The target is a bacterial START domain-containing protein: MHWKPFLILQIAAFFLNLLSNAYADEKWTIKKFKSVSYAIVSGEVQSEDKLGFFISNEDNCKKVWQTFSFLTFEQPGDIKQLLHKHLPIKLNGNELTAKVEEILPHSRGYKIIFSLGEFPIGEYVQYLYDFYGVEKKFEIEIIDGIDFKVKKYFDIPINNWKLENLAPSITRATKLCLDINQTKS

The starting design is an 89-residue minibinder: MVSLTALLVVLRYYLVESGDKLQDGAIYTIDDPEDNFSLEIRKEPGTKILIVRVRDADLGMDETRRLTLDEAIRYVEELADIMEEKKRQ

This is the structural model for those sequences.
């Protein structure tokens, strides 16, 4: 009787299925609404923090607007003063800034939506794909500035996103953007 | 320069995703002076009603509505259509 090798294979297959289920909450959302399509992925630290890629037919689907959002439960009385400001961040430890585009009240706090800018899709997606392939990390941290203290506004000022599926997600969002006959997505 | 349509789509996304969790008295704003447009959403304390005000100087719009969440989402969808049509002239 030689069922022991089959049992080992069965256990290995079972563990592979468990690993697949462990990623269930981190899937990409890819949709179109009106002339704008998007691909959005949830963060690994807080799943409510989103990394978003928005593509508009108004730009002939050739640019991507890259956003990210952080949920905070801090309740500062002056949070609206952040609107439209450029806040200092680190992307994989490299300093740059991100513009606050929107501040949306949410539950017991706020969702703060940032823009990293608009970029040509082909060049930018390839850059991010290569960058993530080497670094194995896409991490944003909001950091202190001259007149800006992170802990006043953000209780968890760091997150990261898995970009293994970036290229197919952007490809799908771009196809949705180019399909002018698809009005019900 | 991010279009007004894209801003409205981002707002719609977050209203659909988590609009039922808005805190009482909280205010959203979109202010786009280049397009002569502004939008404000405030959650009326103690109710599930959203107060939505839209101003557009080009269209002569200054409207305030008391809406449920579902109605507010549909109104944002309508505003996206209106702003796209305005852009085409």
């Amino acid at each position: 009787m030689h069922w022991k090798p089959f049992l080992i294979l069965q256990i290995a297959a079972f563990f592979l299925n468990l690993l697949s289920n462990a990623y269930a909450d981190e899937k990409w959302t890819i949709k179109k609404f009106k002339s704008v399509s998007y691909a959005i992925v949830s963060g690994e630290v807080q799943s409510e923090d989103k990394l978003g890629f928005f593509i508009s037919n108004e730009d002939n689907c050739k640019k991507v607007w890259q956003t990210f959002s952080f949920l905070t439960f801090e309740q500062p009385g002056d949070i609206k003063q952040l609107l439209h400001k450029h806040l200092p961040i680190k992307l994989n430890g490299n300093e740059l800034t991100a513009k606050v585009e929107e501040i949306l009240p949410h539950s017991r706090g706020y969702k703060i939506i940032f823009s990293l800018g608009e970029f040509p899709i082909g060049e930018y997606v390839q850059y991010l794909y290569d960058f993530y392939g080497v670094e194995k990390k896409f991490e944003i941290e909001i950091i202190d500035g001259i007149d800006f203290k992170v802990k006043k506004y953000f209780d968890i000022p760091i997150n990261n996103w898995k970009l293994e599926n970036l290229a197919p997600s952007i490809t799908r969002a771009t196809k949705l953007c180019l399909d002018i006959n698809q009005t019900k997505s | 320069m991010v279009s007004l349509t894209a801003l409205l789509v981002v707002l719609r996304y977050y209203l659909v995703e988590s609009g039922d969790k808005l805190q009482d008295g909280a205010i959203y704003t979109i202010d786009d002076p280049e397009d002569n447009f502004s939008l404000e959403i405030r959650k009326e304390p103690g109710t599930k009603i959203l107060i939505v005000r839209v101003r557009d100087a080009d269209l002569g719009m200054d409207e305030t509505r008391r809406l449920t969440l579902d109605e507010a989402i549909r109104y944002v969808e309508e505003l996206a259509d209106i702003m796209e049509e305005k852009k085409r002239q």

The binder's first helix lies across target strands bearing Phe33, Tyr38, Phe54 and Trp65. The following loop meets the stretch around Pro105 and Ser107, while the second helix passes Lys34, Ser35 and Glu58. Three-letter names denote target residues throughout, and binder residues are spelled out. All structures and binding changes here are computed predictions, not measurements. Each mutant is compared with the reference, meaning the best design so far.

## Mutant 1

We begin with valine 9 to alanine and isoleucine 30 to leucine. The valine, in the first helix, rests against Phe33, Val36 and Tyr38; the isoleucine, in the first strand, only grazes Glu102.

Predicted affinity stands far above that of the start, and this becomes the reference. Alanine 9 meets Phe33 and Phe54, and threonine 5 and alanine 80 now reach Phe33 too. Leucine 30 remains peripheral. A smaller residue at 9 may let the helices settle closer, though neither substitution is tested alone.

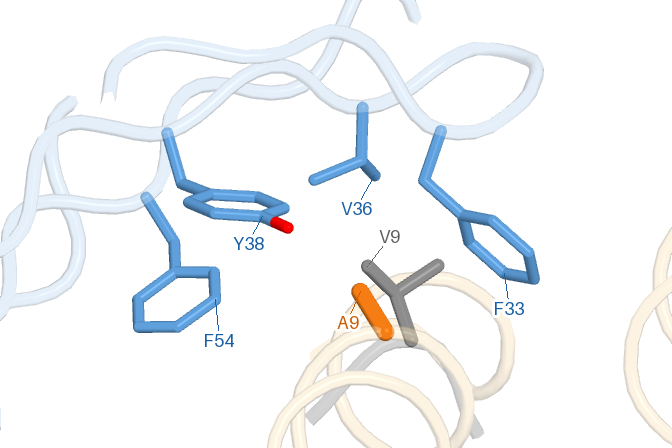
Valine 9 (gray) to alanine (orange), with the target's Phe33, Val36, Tyr38 and Phe54 in blue. Throughout, dashed lines are the polar contacts of just the one model drawn; only those that persist from model to model count as bonds in the text.

## Mutant 2

Next come alanine 9 to glycine and, in the second helix, glutamate 77 to isoleucine. Both outgoing residues touch Phe33, and the alanine also touches Phe54.

This mutant is predicted to associate far less readily than the reference and is dropped. Glycine scarcely reaches Phe33, and isoleucine lies against Lys34. Glycine plausibly leaves a gap and loosens the helix, although the isoleucine may contribute.

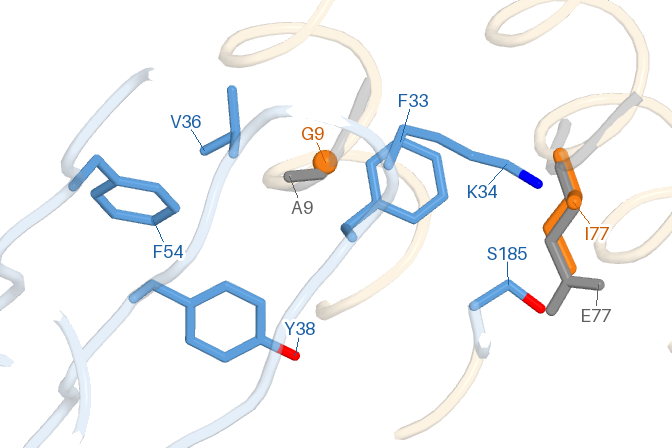
Alanine 9 to glycine and glutamate 77 to isoleucine, with Phe33, Lys34 and Phe54.

## Mutant 3

Threonine 5 to phenylalanine changes a first-helix contact with Phe33 and Val36, while glutamine 23 to glutamate changes a loop contact with Ser107 and Arg108.

Relative to the reference, the pair weakens the modelled association and is set aside. Phenylalanine lies against Glu58 instead; glutamate keeps its neighbours and adds a hydrogen bond to the Arg108 backbone. The ring may be too bulky for the threonine's place, but the effects are not separated.

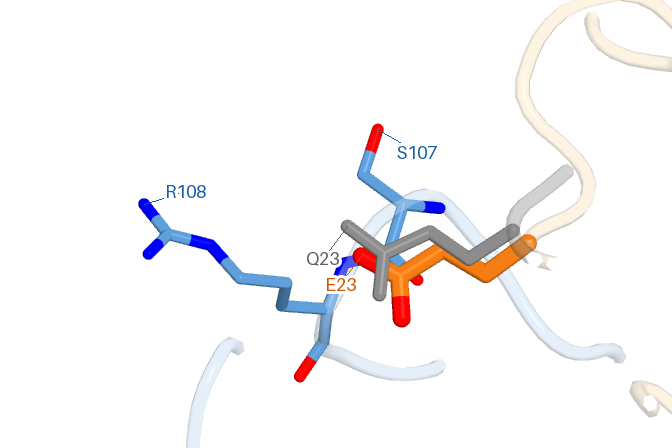
Glutamine 23 to glutamate, with Ser107 and Arg108.

## Mutant 4

Leucine 7 to histidine and arginine 12 to tyrosine both fall in the first helix. The leucine only brushes Trp65, Glu101 and Glu102, and the arginine leans on Phe33.

Computed affinity rises above the reference's, and both are carried forward. Histidine sits against Trp65 and hydrogen-bonds to Glu102; tyrosine keeps Phe33 and hydrogen-bonds to Lys31. The gain could come from greater polarity beside the glutamates, from removing a positive charge near Lys31, or both.

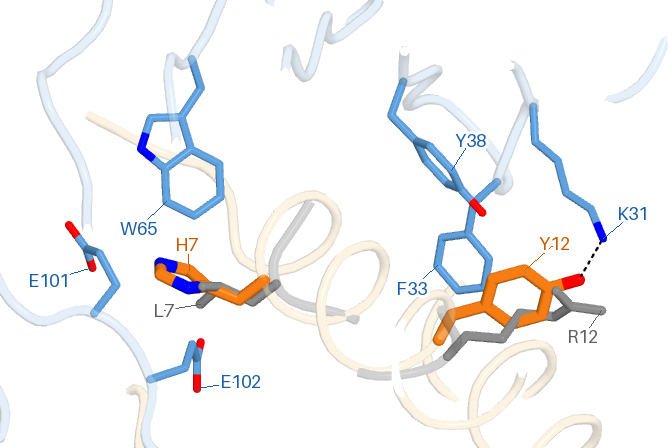
Leucine 7 to histidine and arginine 12 to tyrosine, with Lys31, Phe33, Trp65 and Glu102.

## Mutant 5

Tyrosine 13 to isoleucine replaces a first-helix ring touching Thr29, Tyr38, Ile40 and Lys50. Alanine 26 to glutamine lengthens a loop residue resting on Pro105.

The mutant is expected to associate more readily than the reference and takes its place. Isoleucine contacts Tyr38 and Phe54, while glutamine keeps Pro105 and hydrogen-bonds to the Ser107 backbone. Tyrosine 14 also gains a bond to the Pro105 backbone. Compact packing at 13 and longer reach at 26 may each help.

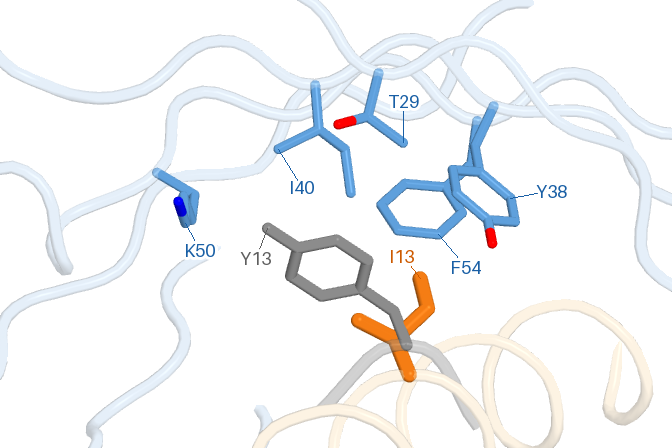
Tyrosine 13 to isoleucine, with Thr29, Tyr38, Ile40, Lys50 and Phe54.

## Mutant 6

Glutamate 77 to lysine and aspartate 81 to glycine remove two second-helix acids that touch Lys34, the aspartate through a salt bridge.

Predicted association is essentially unaltered, so the reference stays. Lysine lies along Phe33 and Lys34, while glycine hardly reaches Lys34. The salt bridge seems dispensable, as solvent-exposed ones often are.

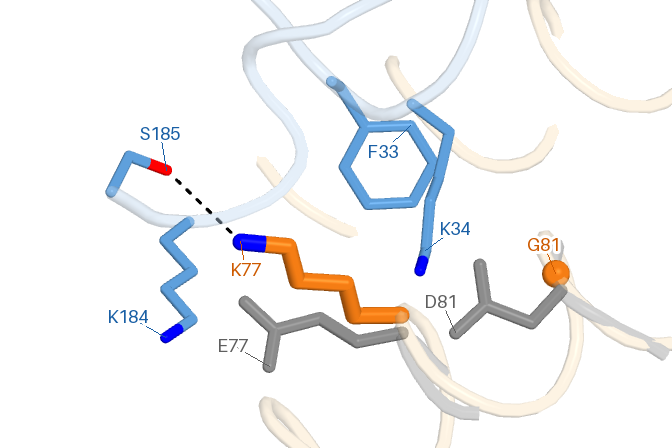
Glutamate 77 to lysine and aspartate 81 to glycine, with Phe33 and Lys34.

## Mutant 7

Here tyrosine 14 to phenylalanine accompanies glutamate 84 to arginine. The first-helix tyrosine contacts Leu104 and Pro105, bonding to the latter's backbone; the second-helix glutamate hydrogen-bonds to Ser35.

Predicted affinity falls below the reference's, and neither is kept. Phenylalanine retains only Leu104, and arginine trades Ser35 for a salt bridge with Glu58. Poorer packing at 14 or a bulky cation at 84 could be responsible; the contacts do not settle which.

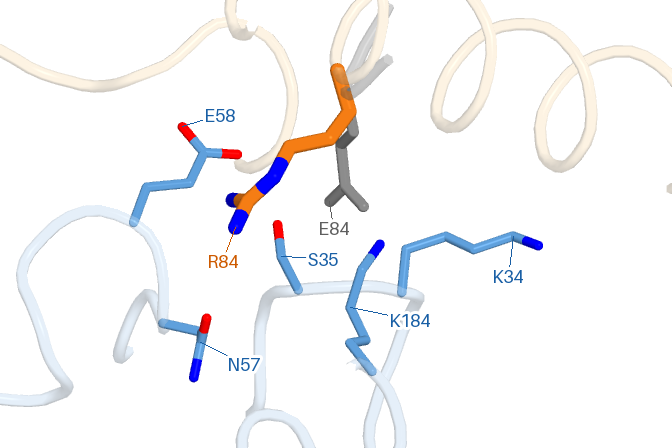
Glutamate 84 to arginine, with Lys34, Ser35 and Glu58.

## Mutant 8

Isoleucine 27 to serine alters a loop residue that skims Lys80 and Pro105, and glutamate 77 to arginine reverses a charge against Lys34.

The mutant is modelled to associate about as readily as the reference, which is retained. Serine stays marginal. Arginine hydrogen-bonds to the Ser185 backbone but brings its positive charge near Lys34, effects that may cancel.

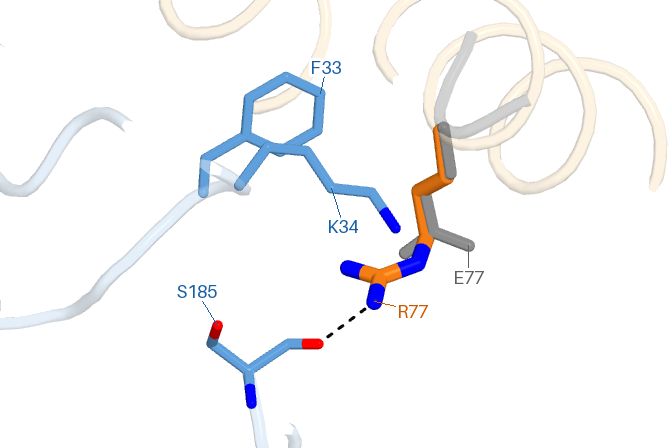
Glutamate 77 to arginine, with Phe33, Lys34 and Ser185.

## Mutant 9

Alanine 6 to serine changes a first-helix contact with Trp65, and glutamate 84 to glutamine neutralizes the partner of Ser35.

Relative to the reference, computed association hardly moves, and the pair is left behind. Serine still meets Trp65, while glutamine loses the hydrogen bonds to Ser35, suggesting that they contribute little.

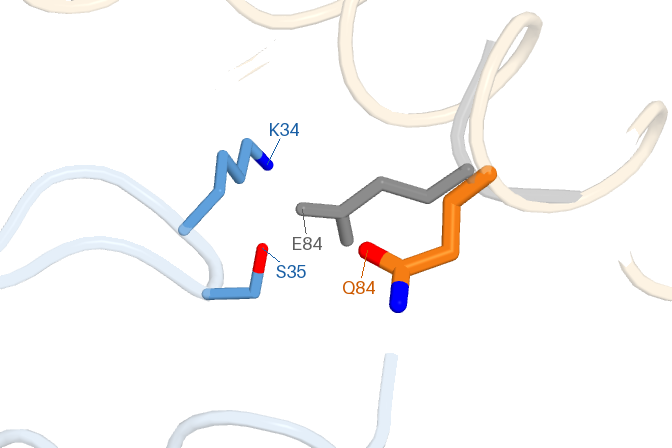
Glutamate 84 to glutamine, with Lys34 and Ser35.

## Mutant 10

Alanine 6 to lysine, again at Trp65, comes with aspartate 81 to asparagine, at the Lys34 salt bridge.

Predicted affinity stands level with that of the reference, which stays. Lysine keeps Trp65 and forms salt bridges with Asp59 and Glu118; asparagine merely touches Lys34. Methionine 1 loses its backbone hydrogen bond to Glu118, so gains and losses may balance.

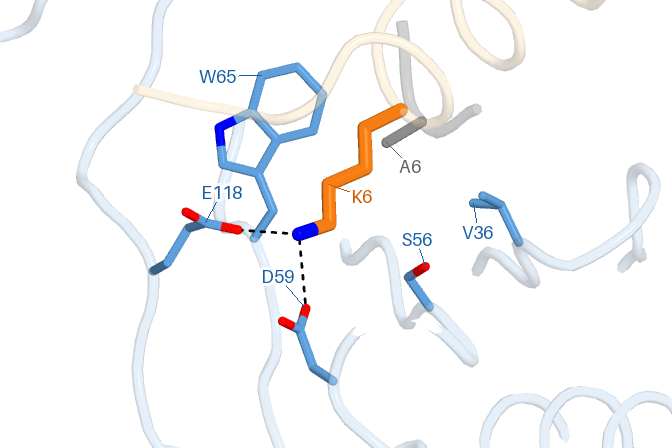
Alanine 6 to lysine, with Asp59, Trp65 and Glu118.

## Mutant 11

Alanine 6 to lysine is now paired with histidine 7 to lysine. Both outgoing residues touch Trp65, and the histidine bonds to Glu102.

This mutant is expected to associate about as readily as the reference and is not adopted. Lysine 6 again bridges to Asp59 and Glu118, whereas lysine 7 only grazes Glu102. The new ion pairs may simply offset lost contacts.

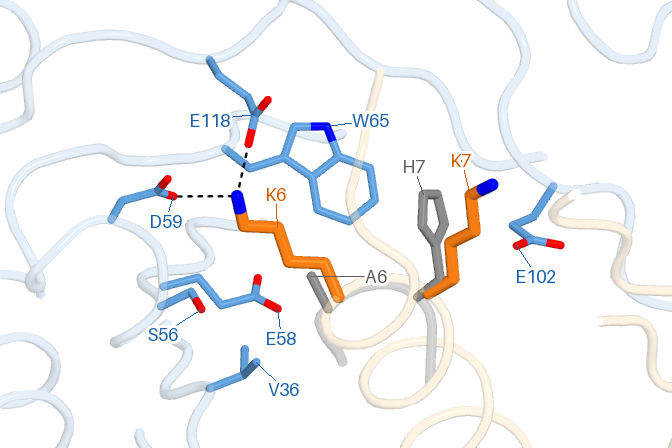
Alanine 6 and histidine 7 each to lysine, with Asp59, Trp65, Glu102 and Glu118.

## Mutant 12

Alanine 6 to lysine, beside Trp65, joins lysine 21 to tyrosine. The outgoing loop lysine touches His106 and bonds backbone to backbone with Ser107.

The pair leaves predicted association much the same, and the reference holds. Lysine 6 repeats its salt bridges, apparently to no net benefit. Tyrosine rests on His106 and Ser107 and preserves the main-chain bond, which may explain its tolerance.

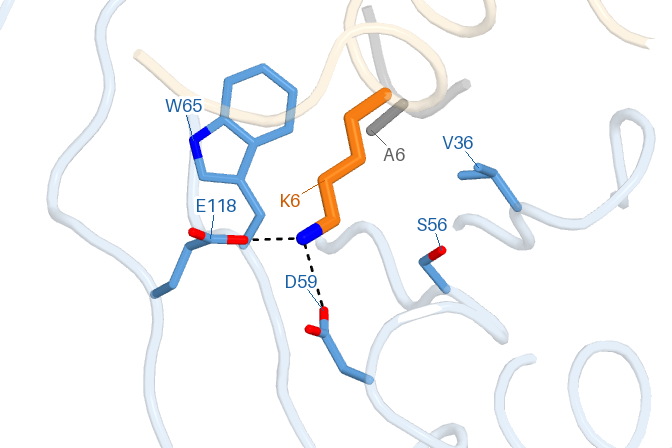
Alanine 6 to lysine, with Ser56, Asp59, Trp65 and Glu118.

## Mutant 13

Histidine 7 to tyrosine changes the contact with Trp65 and Glu102. Lysine 87 to histidine replaces a second-helix residue salt-bridged to Glu58.

Computed affinity is about level with the reference's, and neither is retained. Tyrosine keeps Trp65 and bonds to Glu101 instead, probably a fair exchange. Histidine 87 makes no lasting contact.

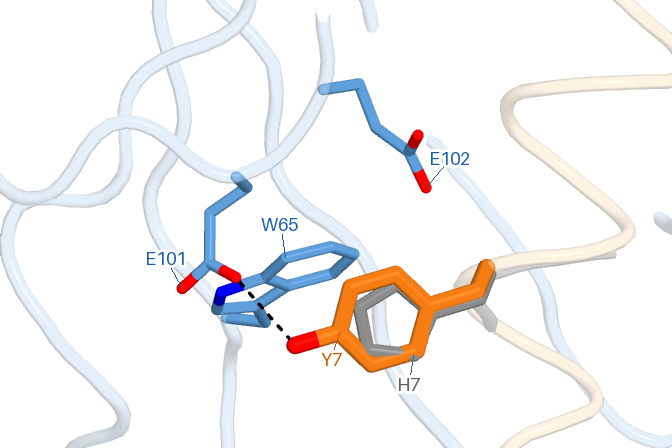
Histidine 7 to tyrosine, with Trp65, Glu101 and Glu102.

## Mutant 14

Histidine 7 to glutamate revisits Trp65 and Glu102, while isoleucine 27 to tryptophan enlarges the residue skimming Lys80 and Pro105.

The mutant is predicted to associate as readily as the reference, which remains. Glutamate has no steady partner, perhaps because of the nearby acids. Tryptophan lies against Lys80 and bonds to it through its own backbone, possibly compensating.

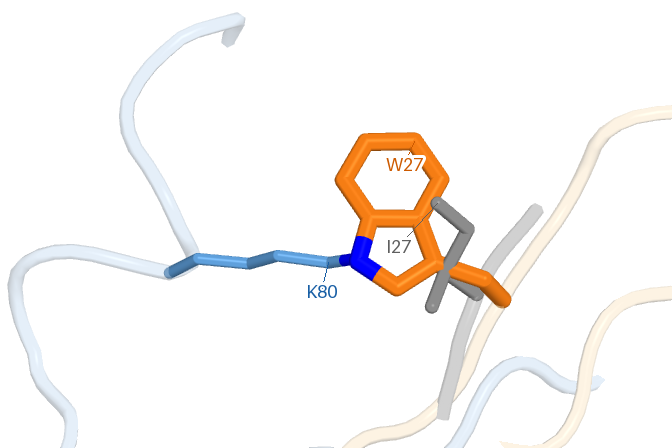
Isoleucine 27 to tryptophan, with Lys80.

## Mutant 15

Tyrosine 14 to isoleucine replaces the ring on Leu104 and Pro105, and aspartate 81 to serine replaces the acid paired with Lys34.

Relative to the reference, modelled association is little changed, so neither goes forward. Isoleucine reaches Leu104, His106, Lys111 and Ile113, and serine hydrogen-bonds to Lys34. Lysine 21 lets go of His106 and Ser107, so broader helix packing may offset a looser loop.

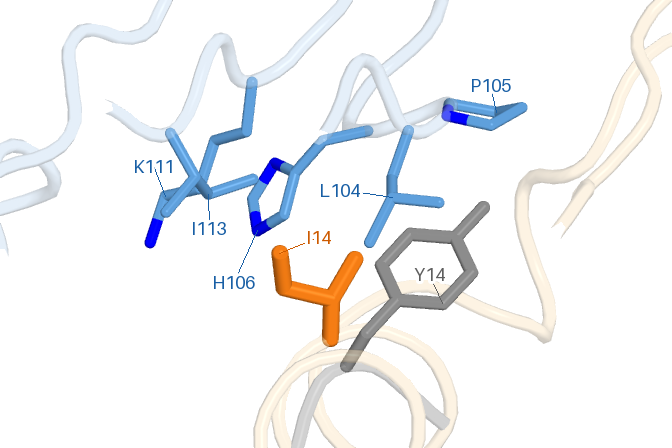
Tyrosine 14 to isoleucine, with Leu104, Pro105, His106, Lys111 and Ile113.

## Mutant 16

Tyrosine 12 to asparagine, at Phe33, is combined with isoleucine 27 to tryptophan, at the fringe of Lys80 and Pro105.

Expected affinity roughly matches that of the reference, which is kept. Asparagine still touches Phe33, and tryptophan again engages Lys80. Position 12 seems not to need a ring, unless the tryptophan masks a loss.

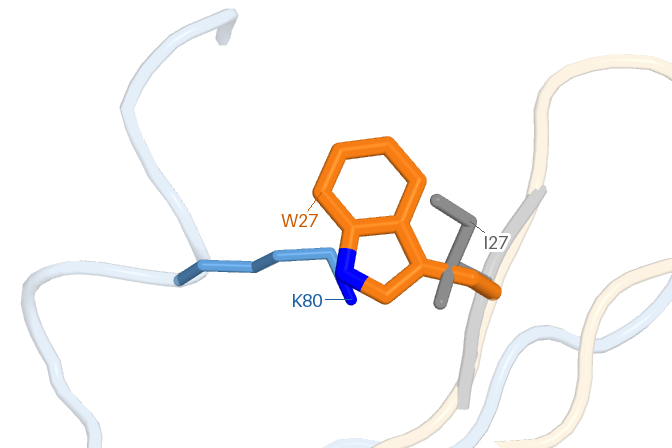
Isoleucine 27 to tryptophan, shown beside Lys80.

## Mutant 17

Leucine 30 to lysine changes a glancing contact with Glu102, and lysine 87 to asparagine changes the salt-bridge partner of Glu58.

The mutant is computed to associate about as readily as the reference and goes no further. Lysine 30 finds no stable partner, and asparagine only brushes Glu58. Both positions look peripheral.

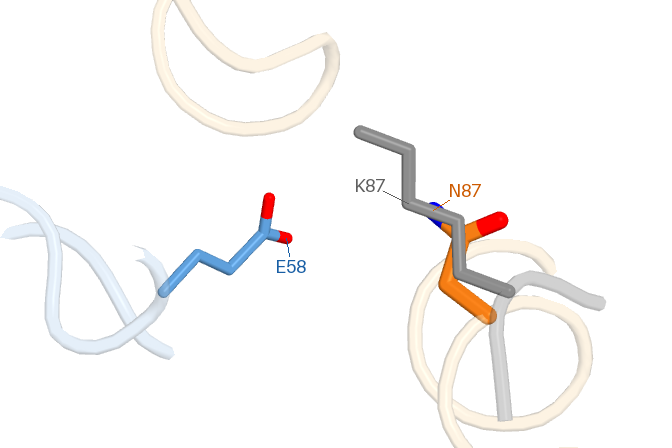
Lysine 87 to asparagine, with Glu58.

## Mutant 18

Glutamine 23 to valine and glutamine 26 to tyrosine both lie in the loop. The first glutamine touches Ser107; the second rests on Pro105 and bonds to the Ser107 backbone.

Predicted association is about unchanged, and the reference stands. Valine keeps Ser107, while tyrosine contacts Lys80, Pro105 and Tyr110 and bonds to the Ile103 backbone. One backbone partner may serve as well as another.

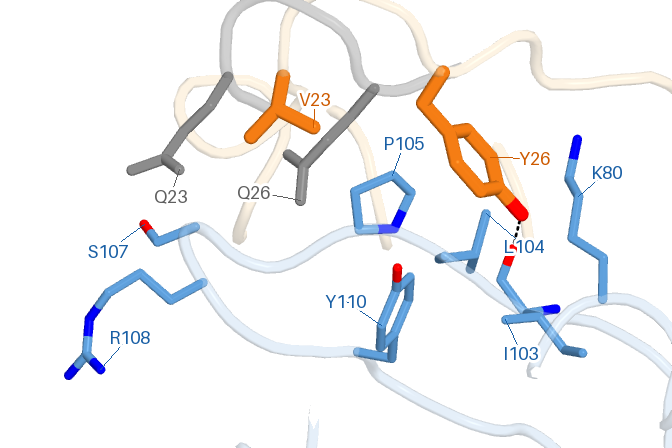
Glutamine 23 to valine and glutamine 26 to tyrosine, with Lys80, Ile103, Pro105, Ser107 and Tyr110.

## The best design and what the target wants

Mutant 5 is the best overall and is predicted to bind far better than the start: MVSLTAHLAVLYIYLVESGDKLQDGQIYTLDDPEDNFSLEIRKEPGTKILIVRVRDADLGMDETRRLTLDEAIRYVEELADIMEEKKRQ

It carries leucine 7 to histidine, valine 9 to alanine, arginine 12 to tyrosine, tyrosine 13 to isoleucine, alanine 26 to glutamine and isoleucine 30 to leucine. Its interface is modelled with confidence.

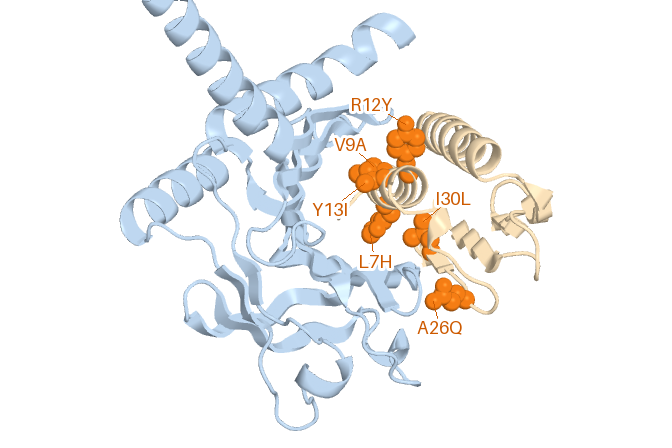
The whole final complex, target pale blue and binder pale orange, with side chains that differ from the start as orange spheres.

Because the substitutions come in pairs, preferences at single positions remain inferences. The predictions favor a first helix fitted closely to Phe33, Tyr38, Phe54 and Trp65, with alanine at 9, a compact hydrophobic residue at 13, an uncharged one at 12 and some polarity at 7. Tyrosine or isoleucine serves at 14 against Leu104. In the loop, they favor a side chain at 26 long enough to cover Pro105 and hydrogen-bond to the nearby target backbone.

Salt bridges at the margins appear to count for little, whether added at 6 or removed at 81 and 87. The combinations to avoid, on these predictions, are phenylalanine 5 with glutamate 23, phenylalanine 14 with arginine 84 and, above all, glycine 9 with isoleucine 77.